Engineer: An arginine sits in a loop at this site, just ahead of a run of leucine and isoleucines. It belongs to our target, UPF0125 protein GCM10010995_14640 from Fastidiosibacteraceae, or possibly one domain of it: MKVEVIYANPQEQKLYQLECDKNTTVRDVITQSGVLSDFPEIDLMTQSIGIYSEVVTLDHIVKPDDRIEIYRKLIIDPKDARRIRAEEKRKKDGLKLFGA

The starting design is an 88-residue helical minibinder: GMTTEDVKEIAAKGEGLTPEDVDKMVKFADENPKHVVFVRDELLFAIAESGRPEEFLPHLEELKKEYSGYMRRFVKNAIREVKKMIAQ

Predicted starting complex, target first:
């Protein structure tokens, strides 16, 4: 069956098209697509994944013609945005990826 | 028409972001399905950088009503993420 993977950052966007068997997970499709090699900043443990804007887990079984959408990390915490500029020295990383 | 560079410029407005800017970004995604992931991410960064995500939530709820199908789900996904921004 045919499935797609899409990811974008500010510099470029790539669409991956591949065939997979029944009972293939979102994780397996992403891994087999090559997107992780092309975009090493992707961290599947922290980033939201969707299929046509519906958030799914990595264990979700894909259906024919699904498009897996890998959403970029949302790094900025709006409640802390004003304070971050003053605190950089004590902070390991106050920015967290907010997914799903 | 509008371009991906225009989307980036809107997303960089910071505190100057307006509800009309959000409408433009969503309309661009509707007209350019190949850019929907890019626009979704830029929209959320723009709302976060504005420093006032709670002000955009009622606007997004109304905007959702103007769309159907995929684009309604797109706006719904954005609403979910904005609620997470507000809750932390």
């Amino acid at each position: 069956m045919k499935v797609e993977v899409i990811y974008a950052n500010p510099q470029e966007q790539k669409l991956y098209q591949l065939e997979c068997d029944k009972n293939t997970t979102v994780r397996d499709v992403i891994t087999q697509s090559g997107v992780l090699s092309d975009f090493p900043e992707i961290d599947l443990m922290t980033q939201s994944i969707g299929i046509y804007s519906e958030v799914v887990t990595l264990d979700h079984i894909v259906k024919p013609d699904d498009r897996i959408e890998i959403y970029r990390k949302l790094i900025i915490d709006p409640k802390d945005a004003r304070r971050i500029r003053a605190e950089e020295k004590r902070k390991k990383d106050g920015l967290k990826l907010f997914g799903a | 028409g509008m371009t991906t560079e225009d989307v980036k410029e809107i997303a960089a407005k910071g505190e100057g972001l307006t509800p009309e800017d959000v409408d433009k970004m969503v309309k661009f995604a509707d007209e350019n399905p190949k850019h929907v992931v890019f626009v979704r991410d830029e929209l959320l960064f723009a709302i976060a950088e504005s420093g006032r995500p709670e002000e955009f939530l009622p606007h997004l709820e109304e905007l959702k009503k103007e769309y159907s199908g995929y684009m309604r789900r797109f706006v719904k996904n954005a609403i979910r993420e904005v609620k997470k921004m507000i809750a932390q």

Analyst: That arginine is target R72. Every structure and binding change here comes from a computer prediction, with nothing measured.

Engineer: Take the binder substitutions R40->L + F45->E + Y70->R. In helix 3, R40 rests on target Y71 and F45 on target L74; in helix 5, Y70 contacts target Y52 and S53. Is this a downgrade?

Analyst: Yes, a large predicted downgrade. The binder has no reliable placement, and with three contacts altered, none can be singled out.

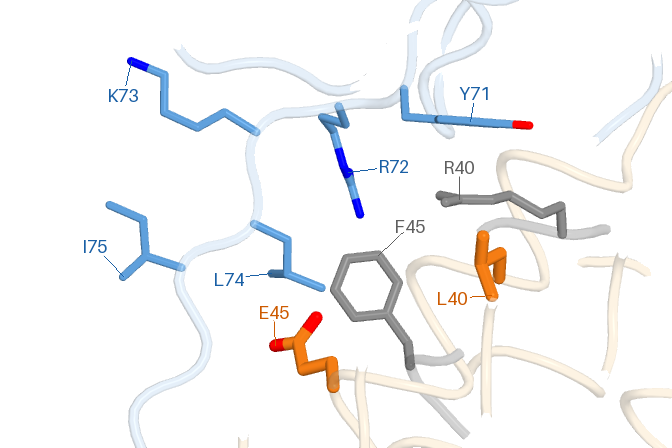
F45->E and R40->L by target Y71, R72 and L74, with old side chains gray, new ones orange and target residues blue. Each close-up shows one of several predicted models, with close polar atoms joined by dashes; a bond that most other predictions lack is treated as absent in the text.

Engineer: Is the target predicted to be bound less tightly after K34->D + R40->L? Besides R40's contact, K34's backbone hydrogen-bonds to target Q13.

Analyst: Yes, far less tightly in the prediction, and the docking is uncertain. R40->L recurs, making it a suspect.

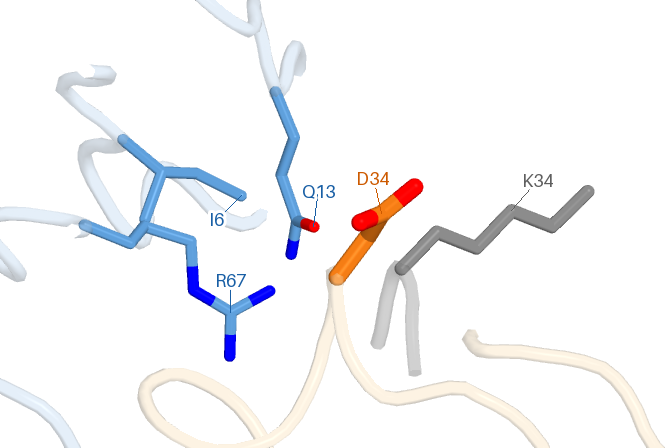
K34->D near target I6, Q13 and R67.

Engineer: L44 lies against target L74, while M85 only grazes target L74 and P78. How does L44->F + M85->V affect recognition?

Analyst: Predicted recognition suffers badly, leaving no dependable arrangement. Phenylalanine may be too bulky there, though M85->V could contribute.

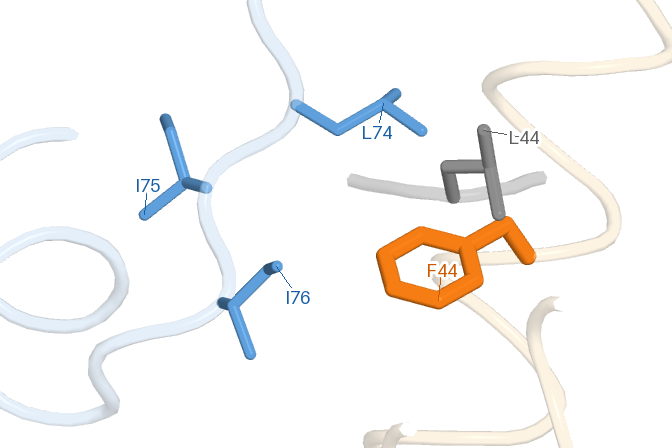
L44->F beside target L74, I75 and I76.

Engineer: Does F45->E alone, replacing the ring on target L74, lose predicted affinity?

Analyst: No, it gains predicted affinity and becomes the current lead. The binder shifts, and E45 forms a salt bridge with target R72 and touches target I75. An acid seems to suit this spot by pairing with the arginine while its carbons still pack.

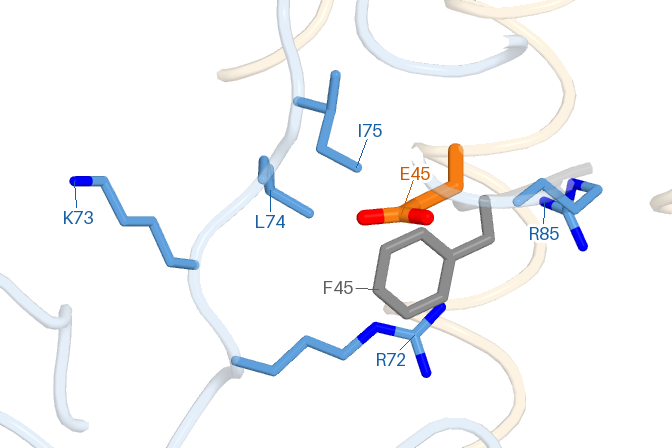
F45->E among target R72, L74, I75 and R85.

Engineer: Binder loop residues E15 and L17 have no lasting target contact. Is E15->K + L17->F a downgrade from the current lead?

Analyst: No, a predicted upgrade, and both stay. Binder F38 now meets target Q13, but neither new residue steadily touches the target, so the cause is unclear.

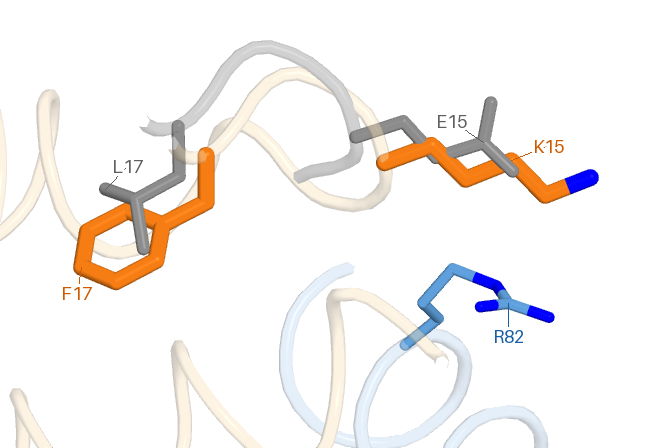
E15->K and L17->F with target R82.

Engineer: Will modelled binding loosen after A11->R + V26->I + D41->A? A11 skims target R85, V26 makes no regular contact, and D41 touches target R72 and hydrogen-bonds to its backbone.

Analyst: Yes, looser binding is expected. A41 still touches the arginine without that bond, and the binder moves, parting its E42 and E49 from target R85. Any of the three could be responsible.

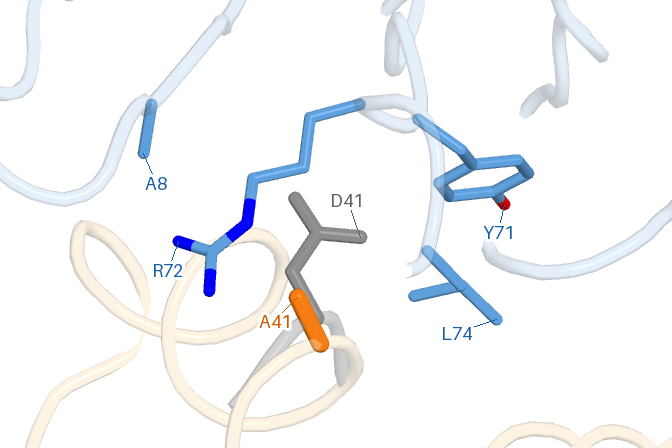
D41->A near target Y71, R72 and L74.

Engineer: What does K8->Y + V37->I + E81->R do to recognition? K8 bonds to target P10's backbone, V37 nestles among target I6, E69 and Y71, and E81 touches target L74.

Analyst: Modelled recognition falls sharply. No trustworthy complex emerges, so contacts cannot tell us why.

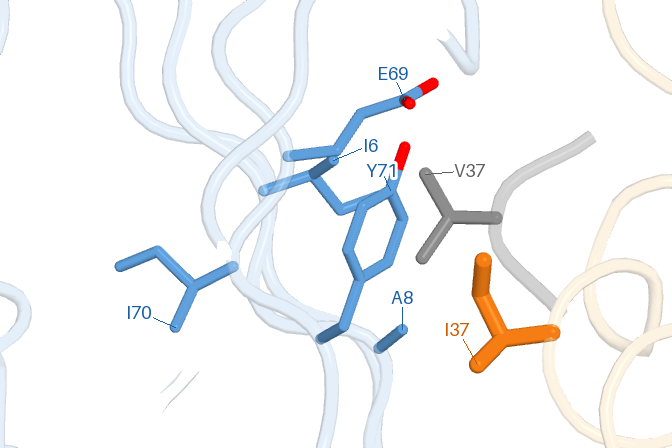
V37->I among target I6, E69 and Y71.

Engineer: Is A12->Y + H35->T + R40->L expected to lose affinity? A12 brushes target R85, H35 hydrogen-bonds to target Q13, and R40 leans on target Y71.

Analyst: Yes, much predicted affinity is lost, along with any clear placement. Leucine at 40 again accompanies a collapse, perhaps because it cannot lie along tyrosine as arginine can.

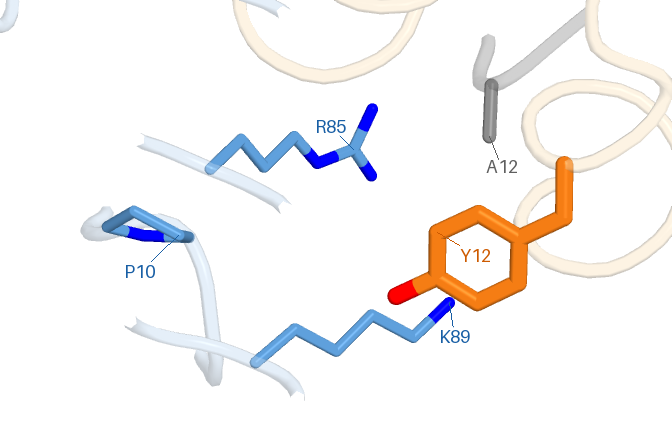
A12->Y near target P10, R85 and K89.

Engineer: Is R40->K + E42->Y + A48->L a downgrade? R40 meets target Y71, E42 pairs with target R72 and R85, and A48 touches target I76.

Analyst: Yes, a severe one in the model, with docking unresolved. Keeping a positive charge at 40 does not suffice here, though removing E42's acid or crowding position 48 could also explain it.

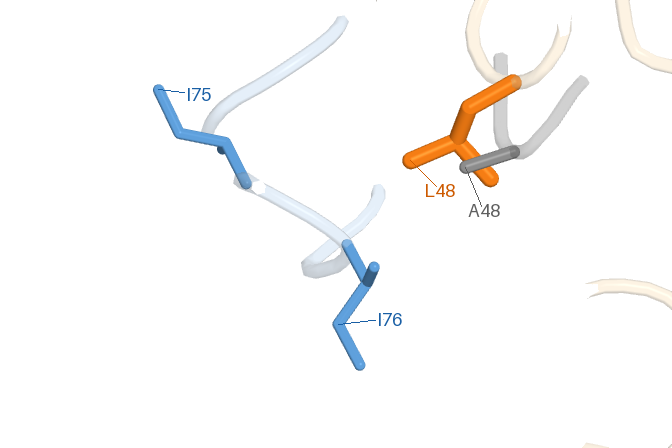
A48->L beside target I75 and I76.

Engineer: Is the target expected to be held less tightly after V37->I + Y70->V? V37 contacts target I6, E69 and Y71; Y70 rests on target Y52 and S53 and bonds to target R67 and E69.

Analyst: Yes, far less tightly, as computed. I37 loses target Y71, V70 keeps only target Y52, and the binder's contacts with target P10 and Q13 weaken. Isoleucine may overfill valine's niche, though the tyrosine's loss could matter too.

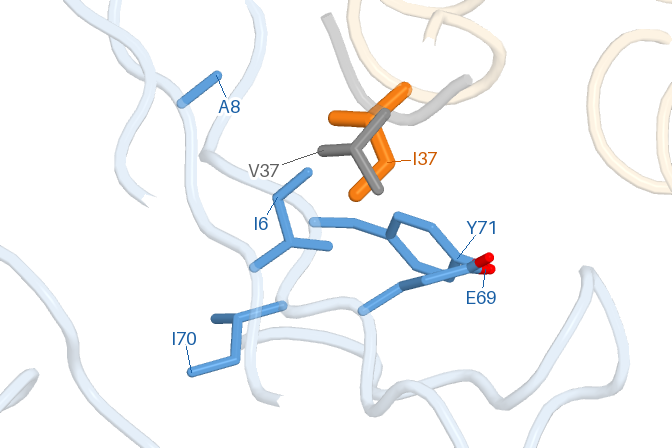
V37->I with target I6, A8, E69 and Y71.

Engineer: In helix 1, K8 bonds to target P10's backbone and A11 skims target R85. How does recognition fare with K8->E + A11->T?

Analyst: Predicted recognition suffers. E8 pairs with target K92 instead, T11 remains peripheral, and binder F38 leaves target Q13. The new salt bridge apparently cannot cover the losses.

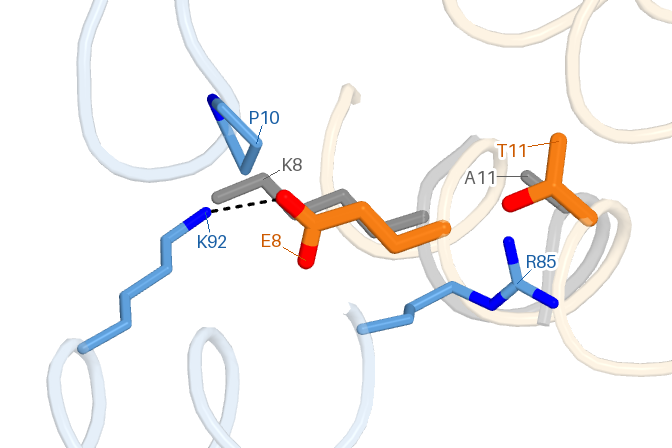
K8->E and A11->T near target P10, R85 and K92.

Engineer: H35 hydrogen-bonds to target Q13, and D41 to target R72's backbone. Does H35->F + D41->A lose computed affinity?

Analyst: No, predicted affinity rises, making this the current lead. F35 lies against target Q13 and A41 against target R72, which binder E45 now pairs with again. Packing may serve in place of those bonds, but D41->A also appears in an earlier setback, so neither substitution earns sole credit.

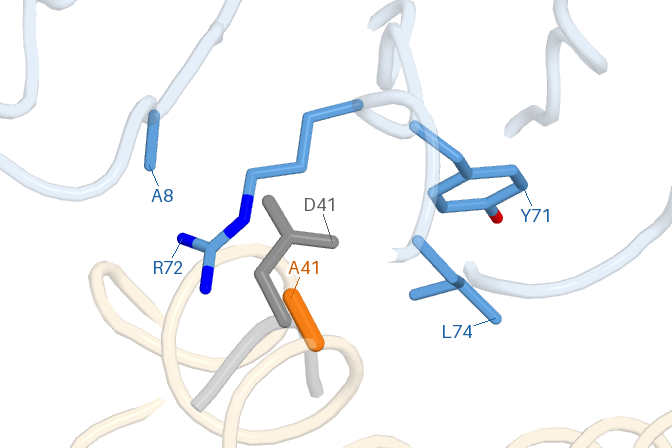
D41->A with target A8, Y71 and R72.

Engineer: Is F38->I + Y70->T a downgrade? F38 now touches target F98, while Y70 covers target Y52, S53 and E69.

Analyst: No, a lateral move in the prediction, so the current lead stands. I38 reaches target A8 and Q13, and T70 keeps only target Y52. Gains and losses may cancel.

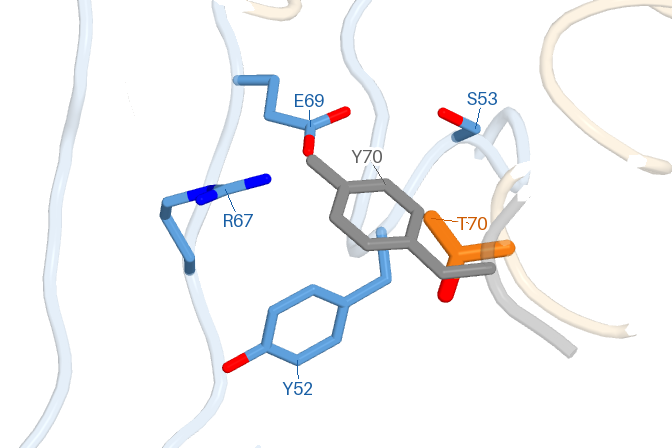
Y70->T near target Y52, S53 and E69.

Engineer: Will predicted binding loosen after A12->K + Y70->R, replacing that same tyrosine and the alanine brushing target R85?

Analyst: No, about equally tight binding is expected, and neither is kept. K12 lies along target R85, and R70 touches only target Y52. The tyrosine's hydrogen bonding looks dispensable in this setting.

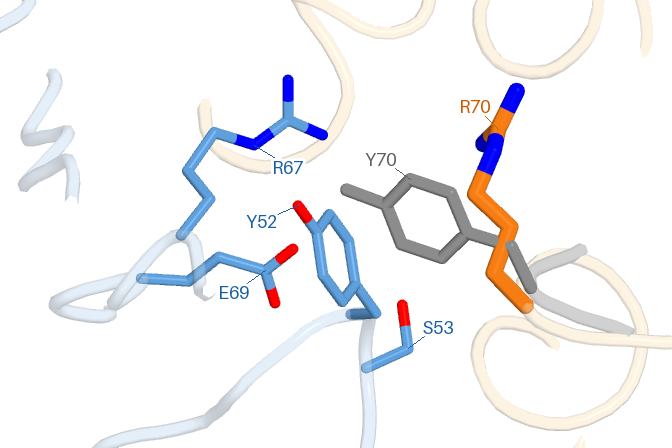
Y70->R near target Y52, R67 and E69.

Engineer: How does K8->E + Y70->Q + R73->H affect recognition? K8 contacts target P10, E88 and L97; Y70 is as before; R73 bonds to target Y52's backbone and touches target S53 and E54.

Analyst: Modelled recognition suffers. E8 again pairs with target K92, Q70 touches target Y52 and bonds to target R67, and H73 keeps the packing only. Losing the backbone bonds from positions 8 and 73 is a plausible cause.

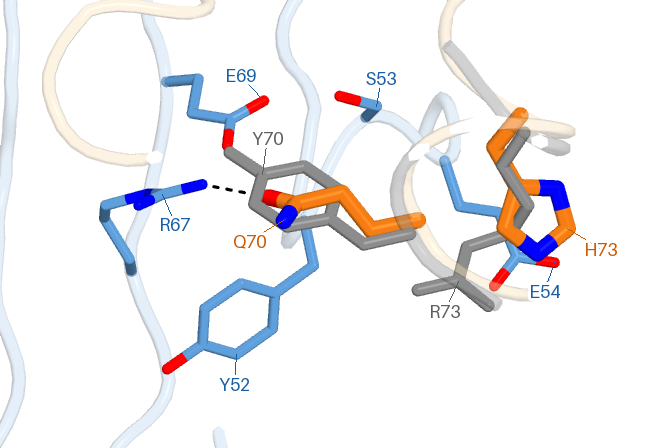
Y70->Q and R73->H by target Y52, S53, E54 and R67.

Engineer: E81 only grazes target L74. Does E81->D lose modelled affinity?

Analyst: Yes, predicted affinity drops. D81 has no lasting contact, and binder Y70 loses target E69. Aspartate is shorter and less favorable in helices, which may unsettle helix 5.

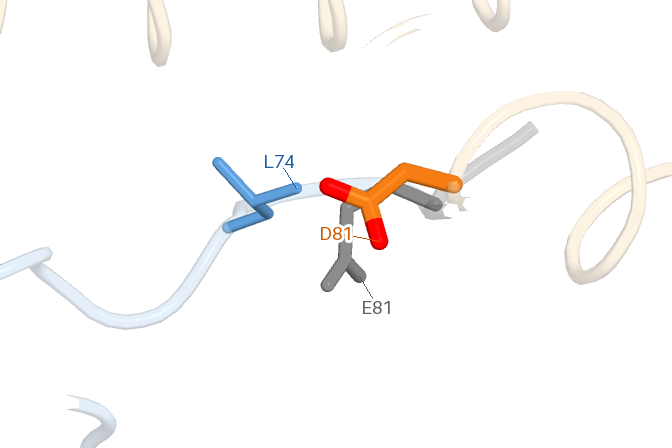
E81->D near target L74.

Engineer: Is K34->M + V36->R + V37->M a downgrade? K34's backbone bonds to target Q13, V36 skims target S53, and V37 fills its niche by target I6, E69 and Y71.

Analyst: Yes, a large computed downgrade. M34 keeps the bond, R36 finds no partner, and M37 adds target I70, but binder P33 loses its backbone bond to target R67. A bigger residue at 37 may push the helix out of place.

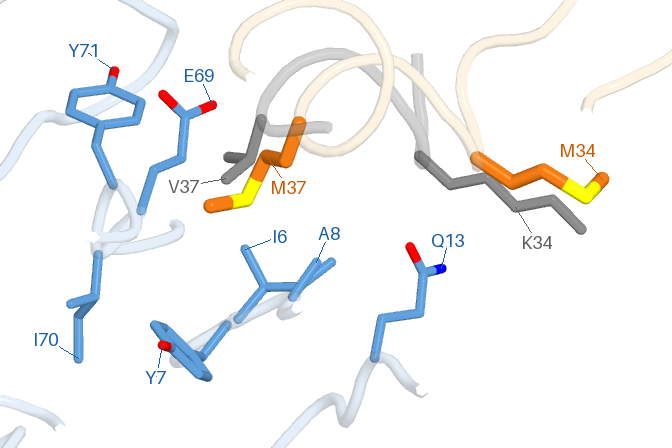
V37->M and K34->M by target I6, Q13, E69, I70 and Y71.

Engineer: Is the target predicted to be bound less tightly after E5->M + A12->E + E42->R? E5 pairs with target K92, A12 brushes target R85, and E42 pairs with target R72 and R85.

Analyst: No, about equally tightly in the model, so the current lead remains. M5 loses contact, E12 touches target R85, and R42 bonds to target P10's backbone while sitting near the like-charged target R72. The new contacts may offset the lost salt bridges.

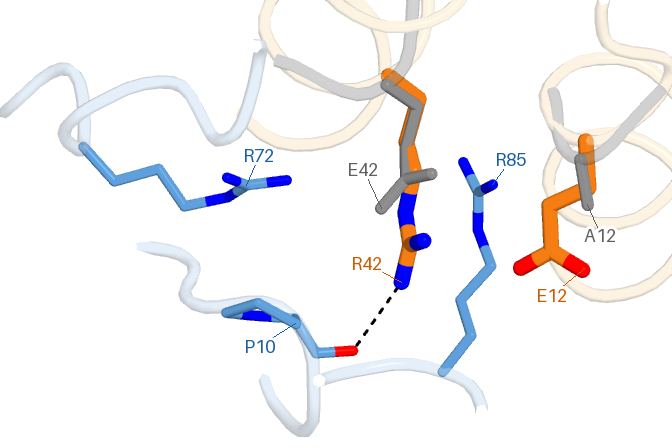
E42->R and A12->E near target P10, R72 and R85.

Engineer: What does F38->W + E49->K + K76->R do to recognition? F38 touches target F98, E49 pairs with target R85, and K76 has no regular partner.

Analyst: Predicted recognition improves, and all three are kept. The binder shifts and W38 settles on target A8; K49 just brushes target D80 and R83, and R76 target E54. The larger ring may fit well over the small alanine, but its effect is not isolated.

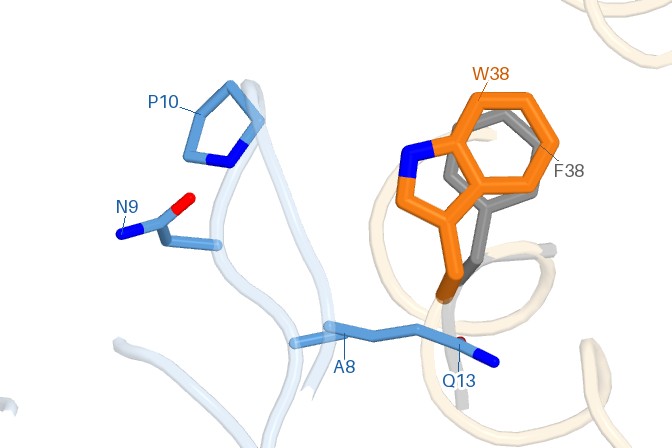
F38->W by target A8, P10 and Q13, with the old binder overlaid on the new pose.

Engineer: Which design is best overall?

Analyst: That last one, with a confidently modelled interface and far better predicted binding than the start. It carries E15->K + L17->F + H35->F + F38->W + D41->A + F45->E + E49->K + K76->R: GMTTEDVKEIAAKGKGFTPEDVDKMVKFADENPKFVVWVRAELLEAIAKSGRPEEFLPHLEELKKEYSGYMRRFVRNAIREVKKMIAQ

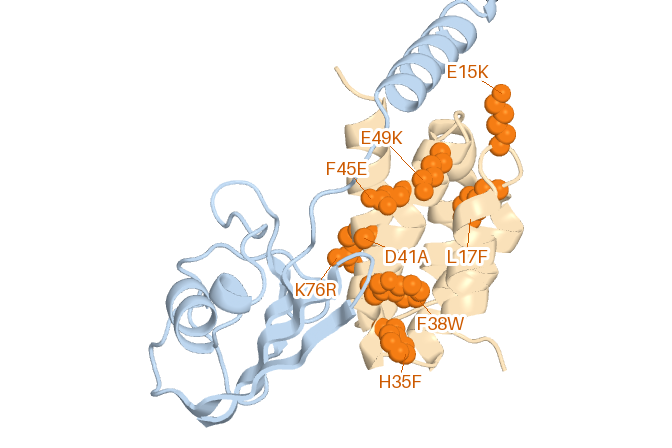
The final complex, with the target pale blue, the binder pale orange and changed side chains as orange spheres.

Engineer: What does this target want from a binder?

Analyst: The predictions favor helix 3 lying along the target's strands and its Y71 to I76 loop. The clearest preference is glutamate at binder 45, facing target R72. They also favor keeping V37 by target I6, E69 and Y71, R40 on target Y71, L44 on target L74 and a small A48 by target I76, although those were only changed in combinations. Aromatics at binder 35 and 38 fit target Q13 and A8, with alanine at 41. In helix 5, R73 is worth keeping for target Y52's backbone, while position 70 can tolerate threonine or arginine.

The predictions argue against shortening binder E81 and, less certainly, against an acid at 8, replacing R40, or adding bulk at 37, 44 or 48.